# Fitting a nanobody to the helices of a DUF6673 protein

A tyrosine sits between two acidic residues on one helix of a DUF6673 domain-containing protein from Eubacteriales. That tyrosine and the helices around it formed the site for a nanobody whose loops were varied one swap at a time. The structures and binding effects described here are plausible, but all were computed and none was measured.

Target sequence: MSLWKWNNVELEVDMEDAEFLERYEAAFKKMGETEKTLQKTGSQSEIVKEFCKMFYDLFDDLFGDGTGDQLFTGKMNSRICEECYDSFLAECQKGILAAAERRNNRMNKFRPNRQQRRKTGK

Starting nanobody, numbered sequentially along the chain: EVQLVESGGGLVQPGRSLTLSCAASGFYFTIYAMGWYRQAPGKQRELVAAINRVGAIYADSVKGRFTISRDNAKNSIYLQMNSLRPEDTALYYCARYLNFFSDENAVWGQGTQVTVSS

Computed backbone of the complex, before any changes:
């Protein structure tokens, strides 16, 4: 578990927690479906609003209603949304790598063989 | 609509280099993770390298020899493969997916063959 910080908001990220991972997977799947429908031509202000709403929805799905409003200070600014997304992804990647390293270290500690190490490693 | 087109495969001698390219279209390139997978005959498809907006990850077997990169302006990812070995022989696939956890719901290219042989 780590505390992700952005714009004076602190949120728990846990890439080893099943409930968090379920929300993570569902939220990103929904984001992918939303991306397919984003307006790509026409009014630039509407293009930016739809793009930003995709990120509001992502973070609300991950952390609860109102999270996007806190992170983005109620603004529909595509640069701010992308910077926040980068910060979140970086935190997630740190958690993924740390989880993989913990698994690796447990296996290395108890290495009679790979399958036996997994069954007896703690 | 979504298209991934790989290129750059071929037959090379051990110790040589190749660069694979994957051109992507039909989606908002920068919000997804992308990567290279490979499948040798009789083996399961395995991750080689993946990249998103914030970083890259590599299979242990290729660390230090292969480098993944992305060019957002060209909607492309690349795999620079140095010090190639016969065990790198495989069909290499470009993939787009949502996160590093899972290739479930991934979109795959048709693949480009890399053969490393004397």
């Amino acid at each position: 578990m780590s505390l992700w910080k952005w714009n004076n908001v602190e949120l728990e990220v846990d890439m080893e927690d099943a409930e968090f991972l379920e929300r993570y997977e569902a939220a990103f799947k929904k984001m992918g479906e939303t991306e397919k429908t984003l307006q790509k031509t026409g009014s630039q202000s509407e293009i930016v609003k739809e793009f930003c709403k995709m990120f509001y929805d992502l973070f609300d799905d991950l952390f609860g209603d109102g999270t996007g409003d806190q992170l983005f200070t109620g603004k529909m600014n595509s640069r701010i949304c992308e910077e926040c997304y980068d910060s979140f992804l970086a935190e997630c990647q740190k958690g993924i790598l740390a989880a993989a390293e913990r698994r690796n270290n447990r296996m290395n500690k108890f290495r009679p063989n790979r399958q036996q190490r997994r069954k007896t490693g703690k | 609509e979504v298209q991934l087109v790989e290129s750059g495969g071929g037959l090379v001698q051990p110790g040589r280099s190749l660069t694979l390219s994957c051109a992507a279209s039909g989606f908002y390139f920068t919000i997804y993770a992308m990567g290279w997978y490979r499948q040798a005959p009789g083996k399961q498809r395995e991750l080689v390298a993946a990249i998103n907006r914030v970083g890259a990850i590599y299979a242990d077997s290729v660390k230090g020899r292969f480098t993944i990169s992305r060019d957002n302006a060209k909607n492309s990812i690349y795999l620079q493969m140095n010090s190639l070995r016969p065990e790198d022989t495989a069909l290499y696939y470009c993939a787009r997916y949502l996160n590093f956890f899972s290739d479930e719901n991934a979109v795959w290219g048709q693949g480009t063959q890399v053969t490393v042989s004397s």

At the start, the nanobody's CDR1 loop gathered around target E35, CDR2 lay along the helix carrying target Y85, and CDR3 reached a largely hydrophobic patch around target Y24.

## CDR2 and the rim of the interface

The first candidate modeled was R53N in CDR2, and it appeared to enhance binding. The arginine had formed salt bridges with target E82 and D86 and rested against Y85 and L89. Asparagine touched only D86, through a hydrogen bond, but the pose shifted and binder T30 bonded to target E82. That rearrangement may have outweighed the lost charge pairs. The swap was kept.

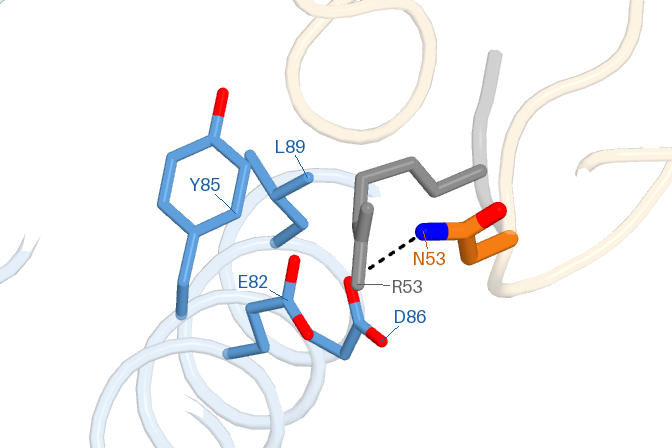
R53N beside target E82, Y85, D86 and L89, with the old side chain gray, the new one orange and target residues blue. Here and below, any dashes link polar atoms that lie close in one sampled model; the discussion ignores those that don't recur across predictions.

In the modeled complex, adding N105D in CDR3 gave more favorable binding than the current lead. Asparagine had no steady partner, while aspartate grazed target K29, suggesting a loose charge attraction. The nanobody also moved, and its F101 gained contact with target M15 and Y24. This swap was carried forward too.

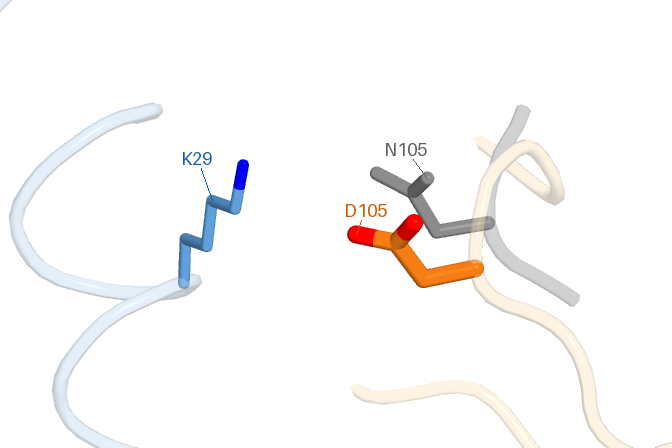
N105D shown with target K29.

The CDR1 candidate F27I was predicted to lose affinity. Phenylalanine had only brushed target E35 and K40, and isoleucine settled against K40. However, neighboring binder Y28 lost its backbone hydrogen bond to target E35, and binder I31 left target M31. Branching close to the backbone may have suited this loop poorly.

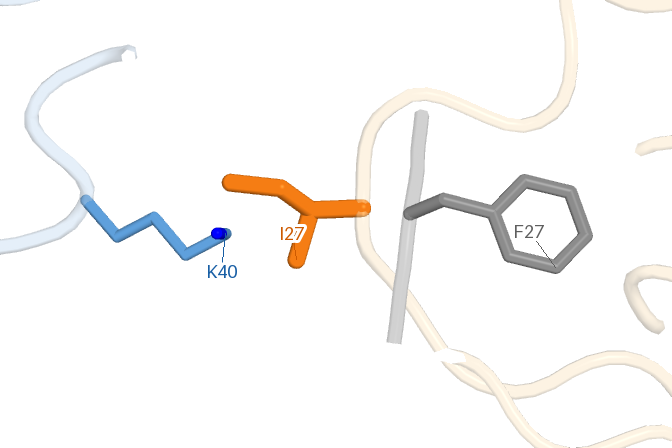
F27I near target K40, with the old binder laid onto the new pose.

With V54Q in CDR2, the computed interaction lost strength. Valine had lain against target L89, A90 and Q93. Glutamine kept the first two and bonded to the backbone of target D86, but the pose moved and all three loops lost packing, plausibly too high a price for one hydrogen bond.

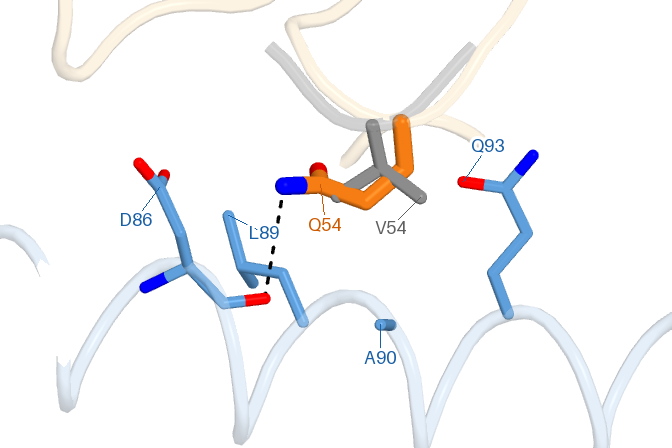
V54Q among target D86, L89, A90 and Q93.

Calculations indicated that the reversal N53R disfavored complex formation. The salt bridges to target E82 and D86 returned, while binder T30 lost its bond to E82 and binder Y28 left target L38 and K40. Arginine seemed to gain its contacts at CDR1's expense, so asparagine stayed.

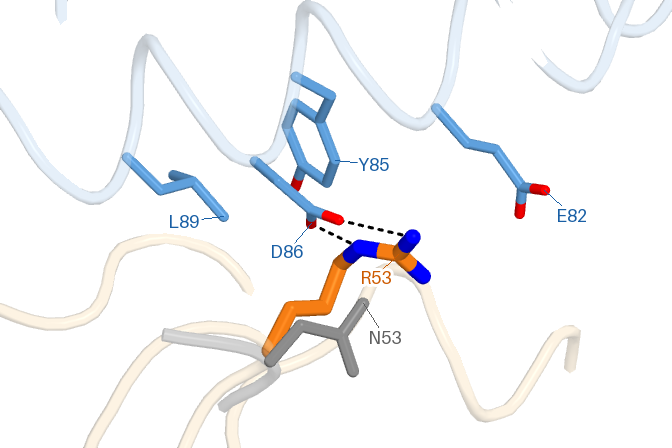
N53R with target E82, Y85, D86 and L89.

The V54M candidate's predicted grip was looser than the current lead's. Methionine kept target A90 but traded L89 and Q93 for D86 as the pose shifted. A longer nonpolar chain beside a carboxylate was probably a poor substitute for valine against leucine.

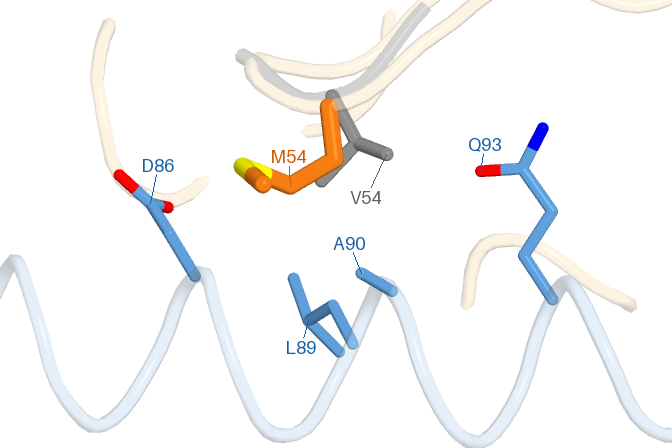
V54M alongside target D86, L89, A90 and Q93.

## Around target Y85 and L89

Next to be modeled was F100H in CDR3, which appeared to improve binding. Phenylalanine had leaned on target Q93, whereas histidine lay against L89 and hydrogen-bonded to Y85, something an all-carbon ring could not do in the same way. Binder N99 also gained a backbone hydrogen bond to target Y24. The current lead became R53N+N105D+F100H.

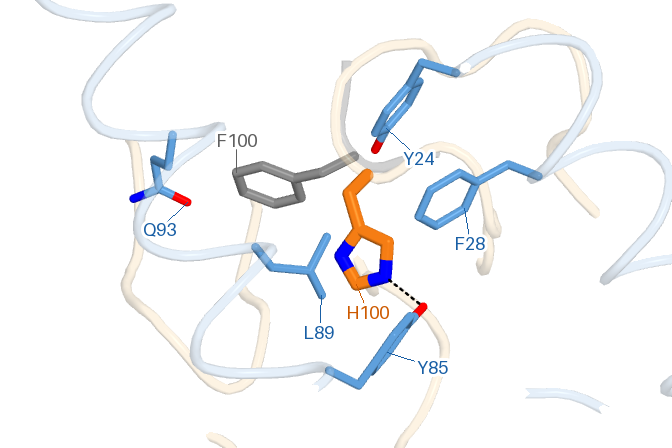
F100H with target Y24, F28, Y85, L89 and Q93.

In the predicted complex, V54Y bound far less favorably than the current lead. Tyrosine retained valine's contacts with target L89 and A90 and added Q93, so the contacts alone did not explain the drop. The pose shifted, perhaps to accommodate the bulky ring.

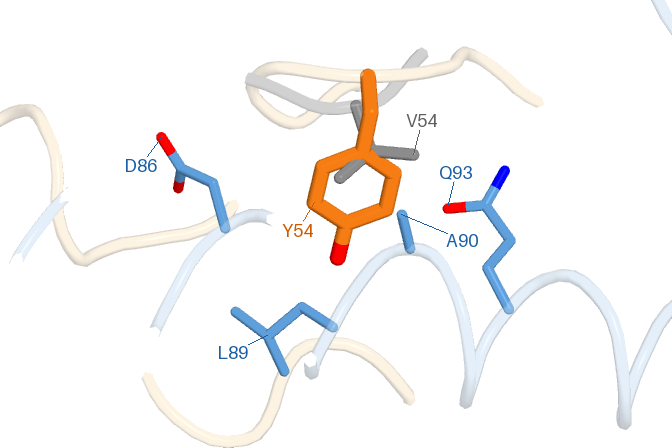
V54Y beside target D86, L89, A90 and Q93.

## CDR3 and the aromatic patch

The N99V candidate was expected to lose affinity. Valine packed against target Y24 and F28, but the backbone hydrogen bond to Y24 disappeared, as did the bond from binder H100 to target Y85. Extra hydrophobic contact apparently could not make up for a differently seated loop.

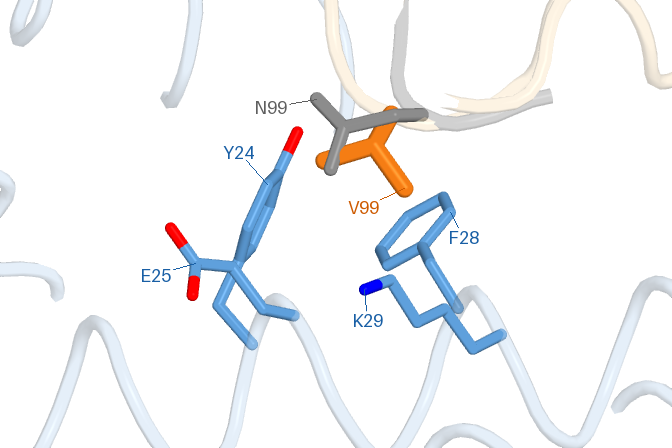
N99V near target Y24, E25, F28 and K29.

With F101M, the modeled interaction kept about the same strength. Methionine held four of phenylalanine's partners, target M15, Y24, Q93 and I96, while giving up L89 and C92. A flexible hydrophobic chain seemed adequate for this broad patch, but the current lead retained phenylalanine.

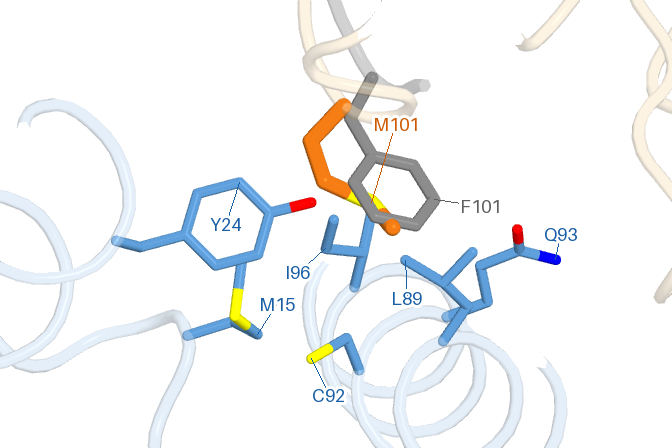
F101M among target M15, Y24, L89, C92, Q93 and I96.

By calculation, L98V was roughly neutral toward complex formation and was not kept. The shorter valine still touched target F28 but no longer reached M31. Binder I31 picked up that methionine while leaving target F51, so the packing may simply have been redistributed.

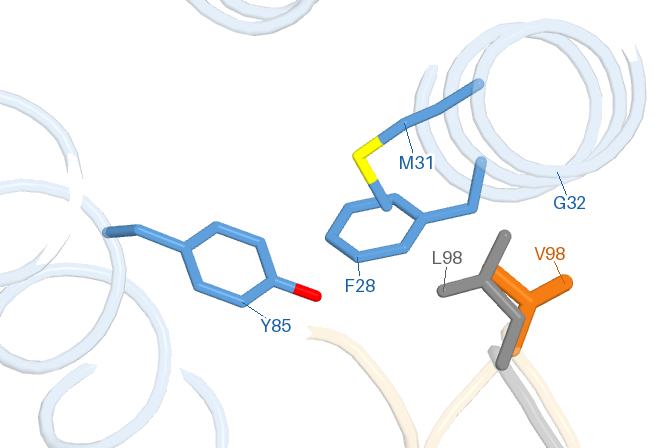
L98V with target F28, M31, G32 and Y85.

## CDR1 between target E35 and E82

T30Y loosened the predicted grip. Threonine had hydrogen-bonded to target E82, whereas tyrosine spread over E82, Y85 and D86 and bonded to D86. Despite further new contacts in the shifted pose, binder Y28 left target L38 and K40, and binder I31 left target F51. The ring may have been too bulky for this acidic stretch.

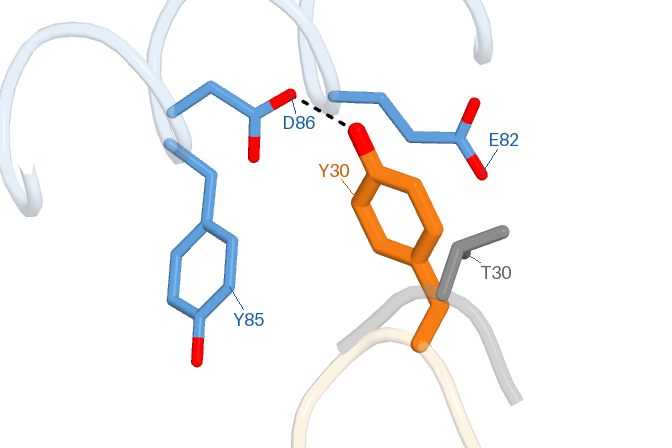
T30Y beside target E82, Y85 and D86.

When T30K was modeled, it appeared to leave binding about unchanged. Lysine replaced the hydrogen bond to target E82 with a salt bridge. CDR1 lost the same packing as with tyrosine, but here the charge pair may have covered the cost. Threonine stayed.

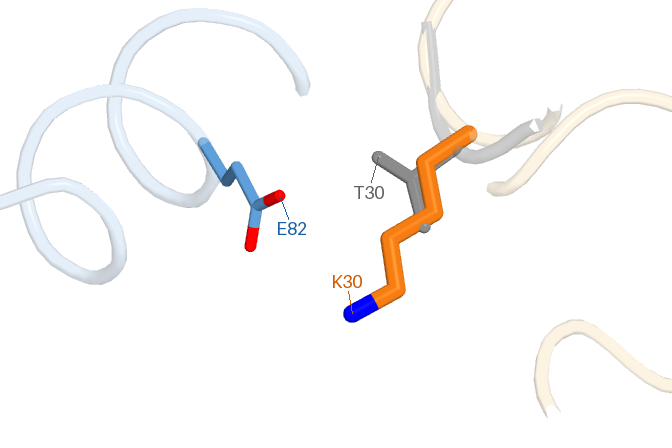
T30K shown with target E82.

In the computed complex, F27Q bound about as favorably as the current lead and was not adopted. Glutamine rested on target K40, which phenylalanine had only skimmed. Binder Y28 again lost its backbone bond to target E35, so that loss alone could not account for the earlier F27I result.

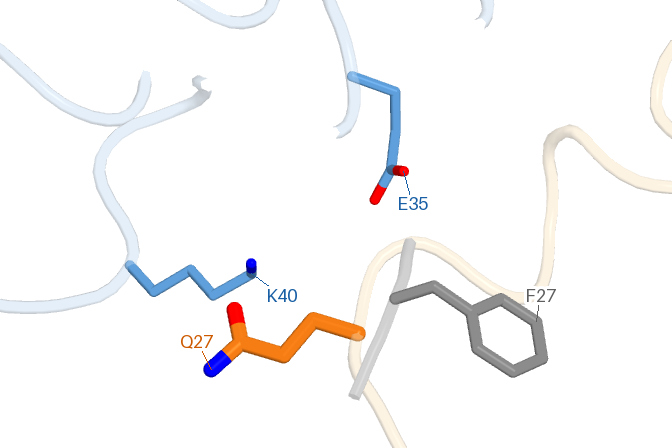
F27Q near target E35 and K40.

The I31L candidate was predicted to lose a great deal of affinity. Isoleucine had nestled among target E35, F51, M54, F55 and Y85. Leucine kept all but F51, along with the backbone hydrogen bond to Y85. Yet the pose shifted, separating binder T30 from target E82 and binder Y28 from target K40. Because the two side chains are isomers, the likely cause was shape.

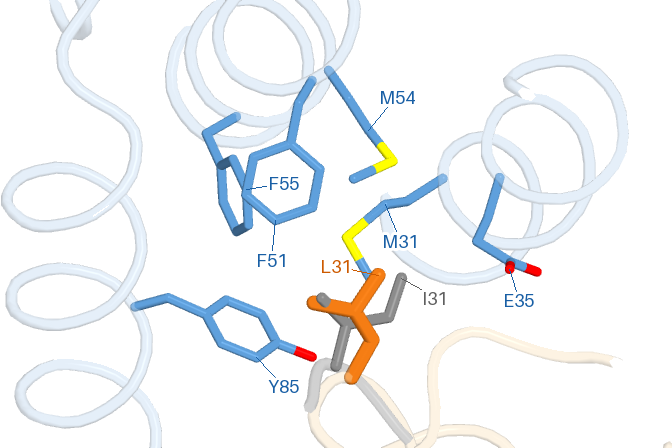
I31L among target M31, E35, F51, M54, F55 and Y85.

## The flanks of the three loops

With D103P in CDR3, the predicted interaction weakened. Neither residue made steady contact with the target, but binder N99 and H100 lost their hydrogen bonds to target Y24 and Y85. Proline restricts the backbone and probably altered how the loop presented those residues.

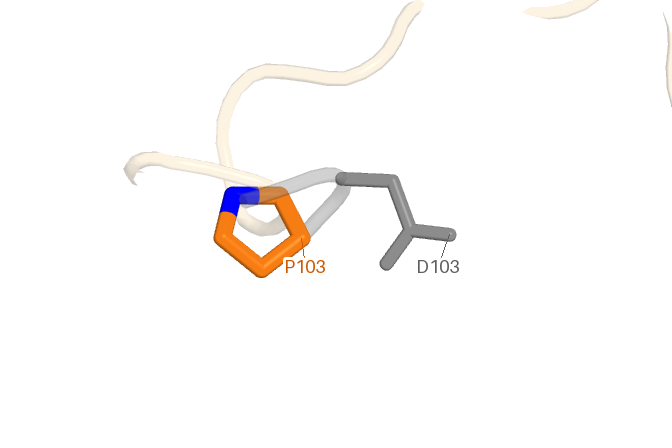
D103P, with no target residue close enough to be drawn.

Calculations rated G55R in CDR2 about neutral for complex formation. Glycine had hardly reached target Q93, while arginine lay along Q93 and L97. The added contact may have been offset by the cost of ordering a long side chain, and glycine remained.

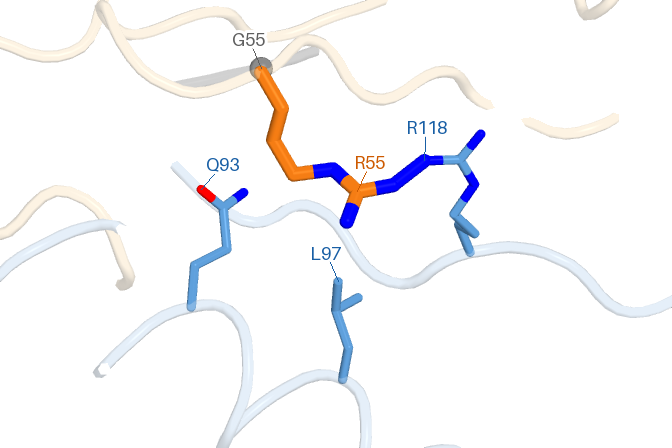
G55R with target Q93, L97 and R118.

The modeled grip of the CDR3 candidate L98Y was looser than before. Leucine had touched target F28 and M31. Tyrosine kept F28, reached target K29 and G32, and hydrogen-bonded to E33. In the shifted pose, however, binder H100 lost both target Y85 and L89, which plausibly outweighed those gains.

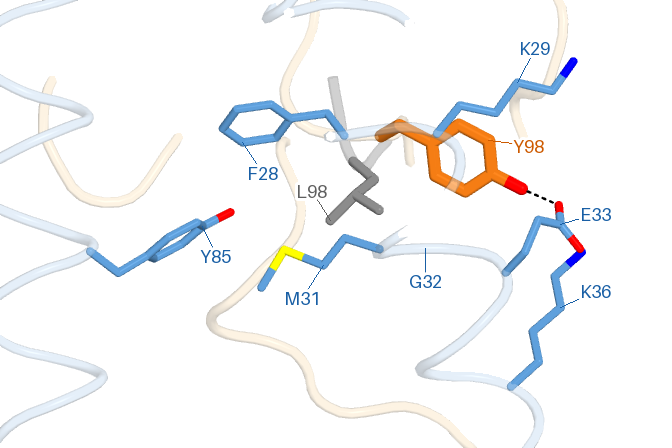
L98Y among target F28, K29, M31, G32, E33, K36 and Y85.

Modeling F27Y in CDR1 suggested little effect on binding. Like glutamine, tyrosine made fuller contact with target K40, while binder Y28 and N53 lost their hydrogen bonds to target E35 and D86. New packing on target M31 and D86 may have compensated. The current lead stood.

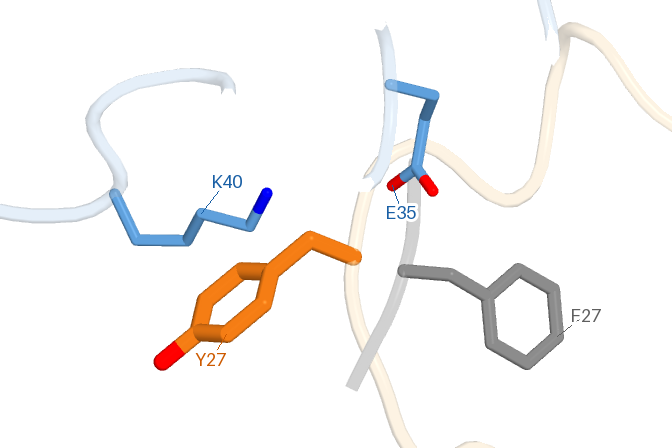
F27Y beside target E35 and K40.

## The whole interface

The best design was R53N+N105D+F100H, predicted to bind far better than the starting nanobody.

Final sequence: EVQLVESGGGLVQPGRSLTLSCAASGFYFTIYAMGWYRQAPGKQRELVAAINNVGAIYADSVKGRFTISRDNAKNSIYLQMNSLRPEDTALYYCARYLNHFSDEDAVWGQGTQVTVSS

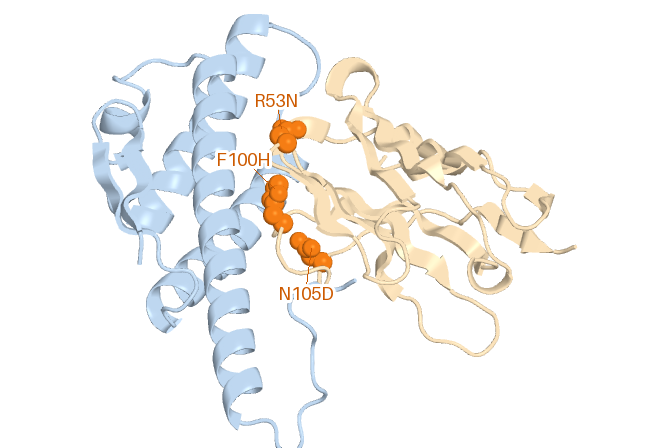
The final complex, with the target pale blue, the binder pale orange and the side chains that differ from the start as orange spheres.

The predictions favored closely fitted hydrophobic side chains surrounded by hydrogen bonds. In CDR1, that meant isoleucine specifically over leucine at binder position 31, with binder Y28 and Y32 holding target E35, and threonine or lysine at position 30 facing target E82. In CDR2, they favored asparagine over arginine at 53, and compact valine at 54 against target L89 and A90.

In CDR3, they favored leucine or valine at 98, asparagine at 99, histidine at 100 to bond with target Y85, phenylalanine or methionine at 101, and aspartate at 105 near target K29. Binder positions 27 and 55 were more forgiving, apart from isoleucine at 27. The changes to avoid were larger side chains at 54, tyrosine at 30 or 98, valine at 99 and proline at 103. On this target, a new local contact often failed to improve predicted binding when it unseated residues elsewhere in the interface.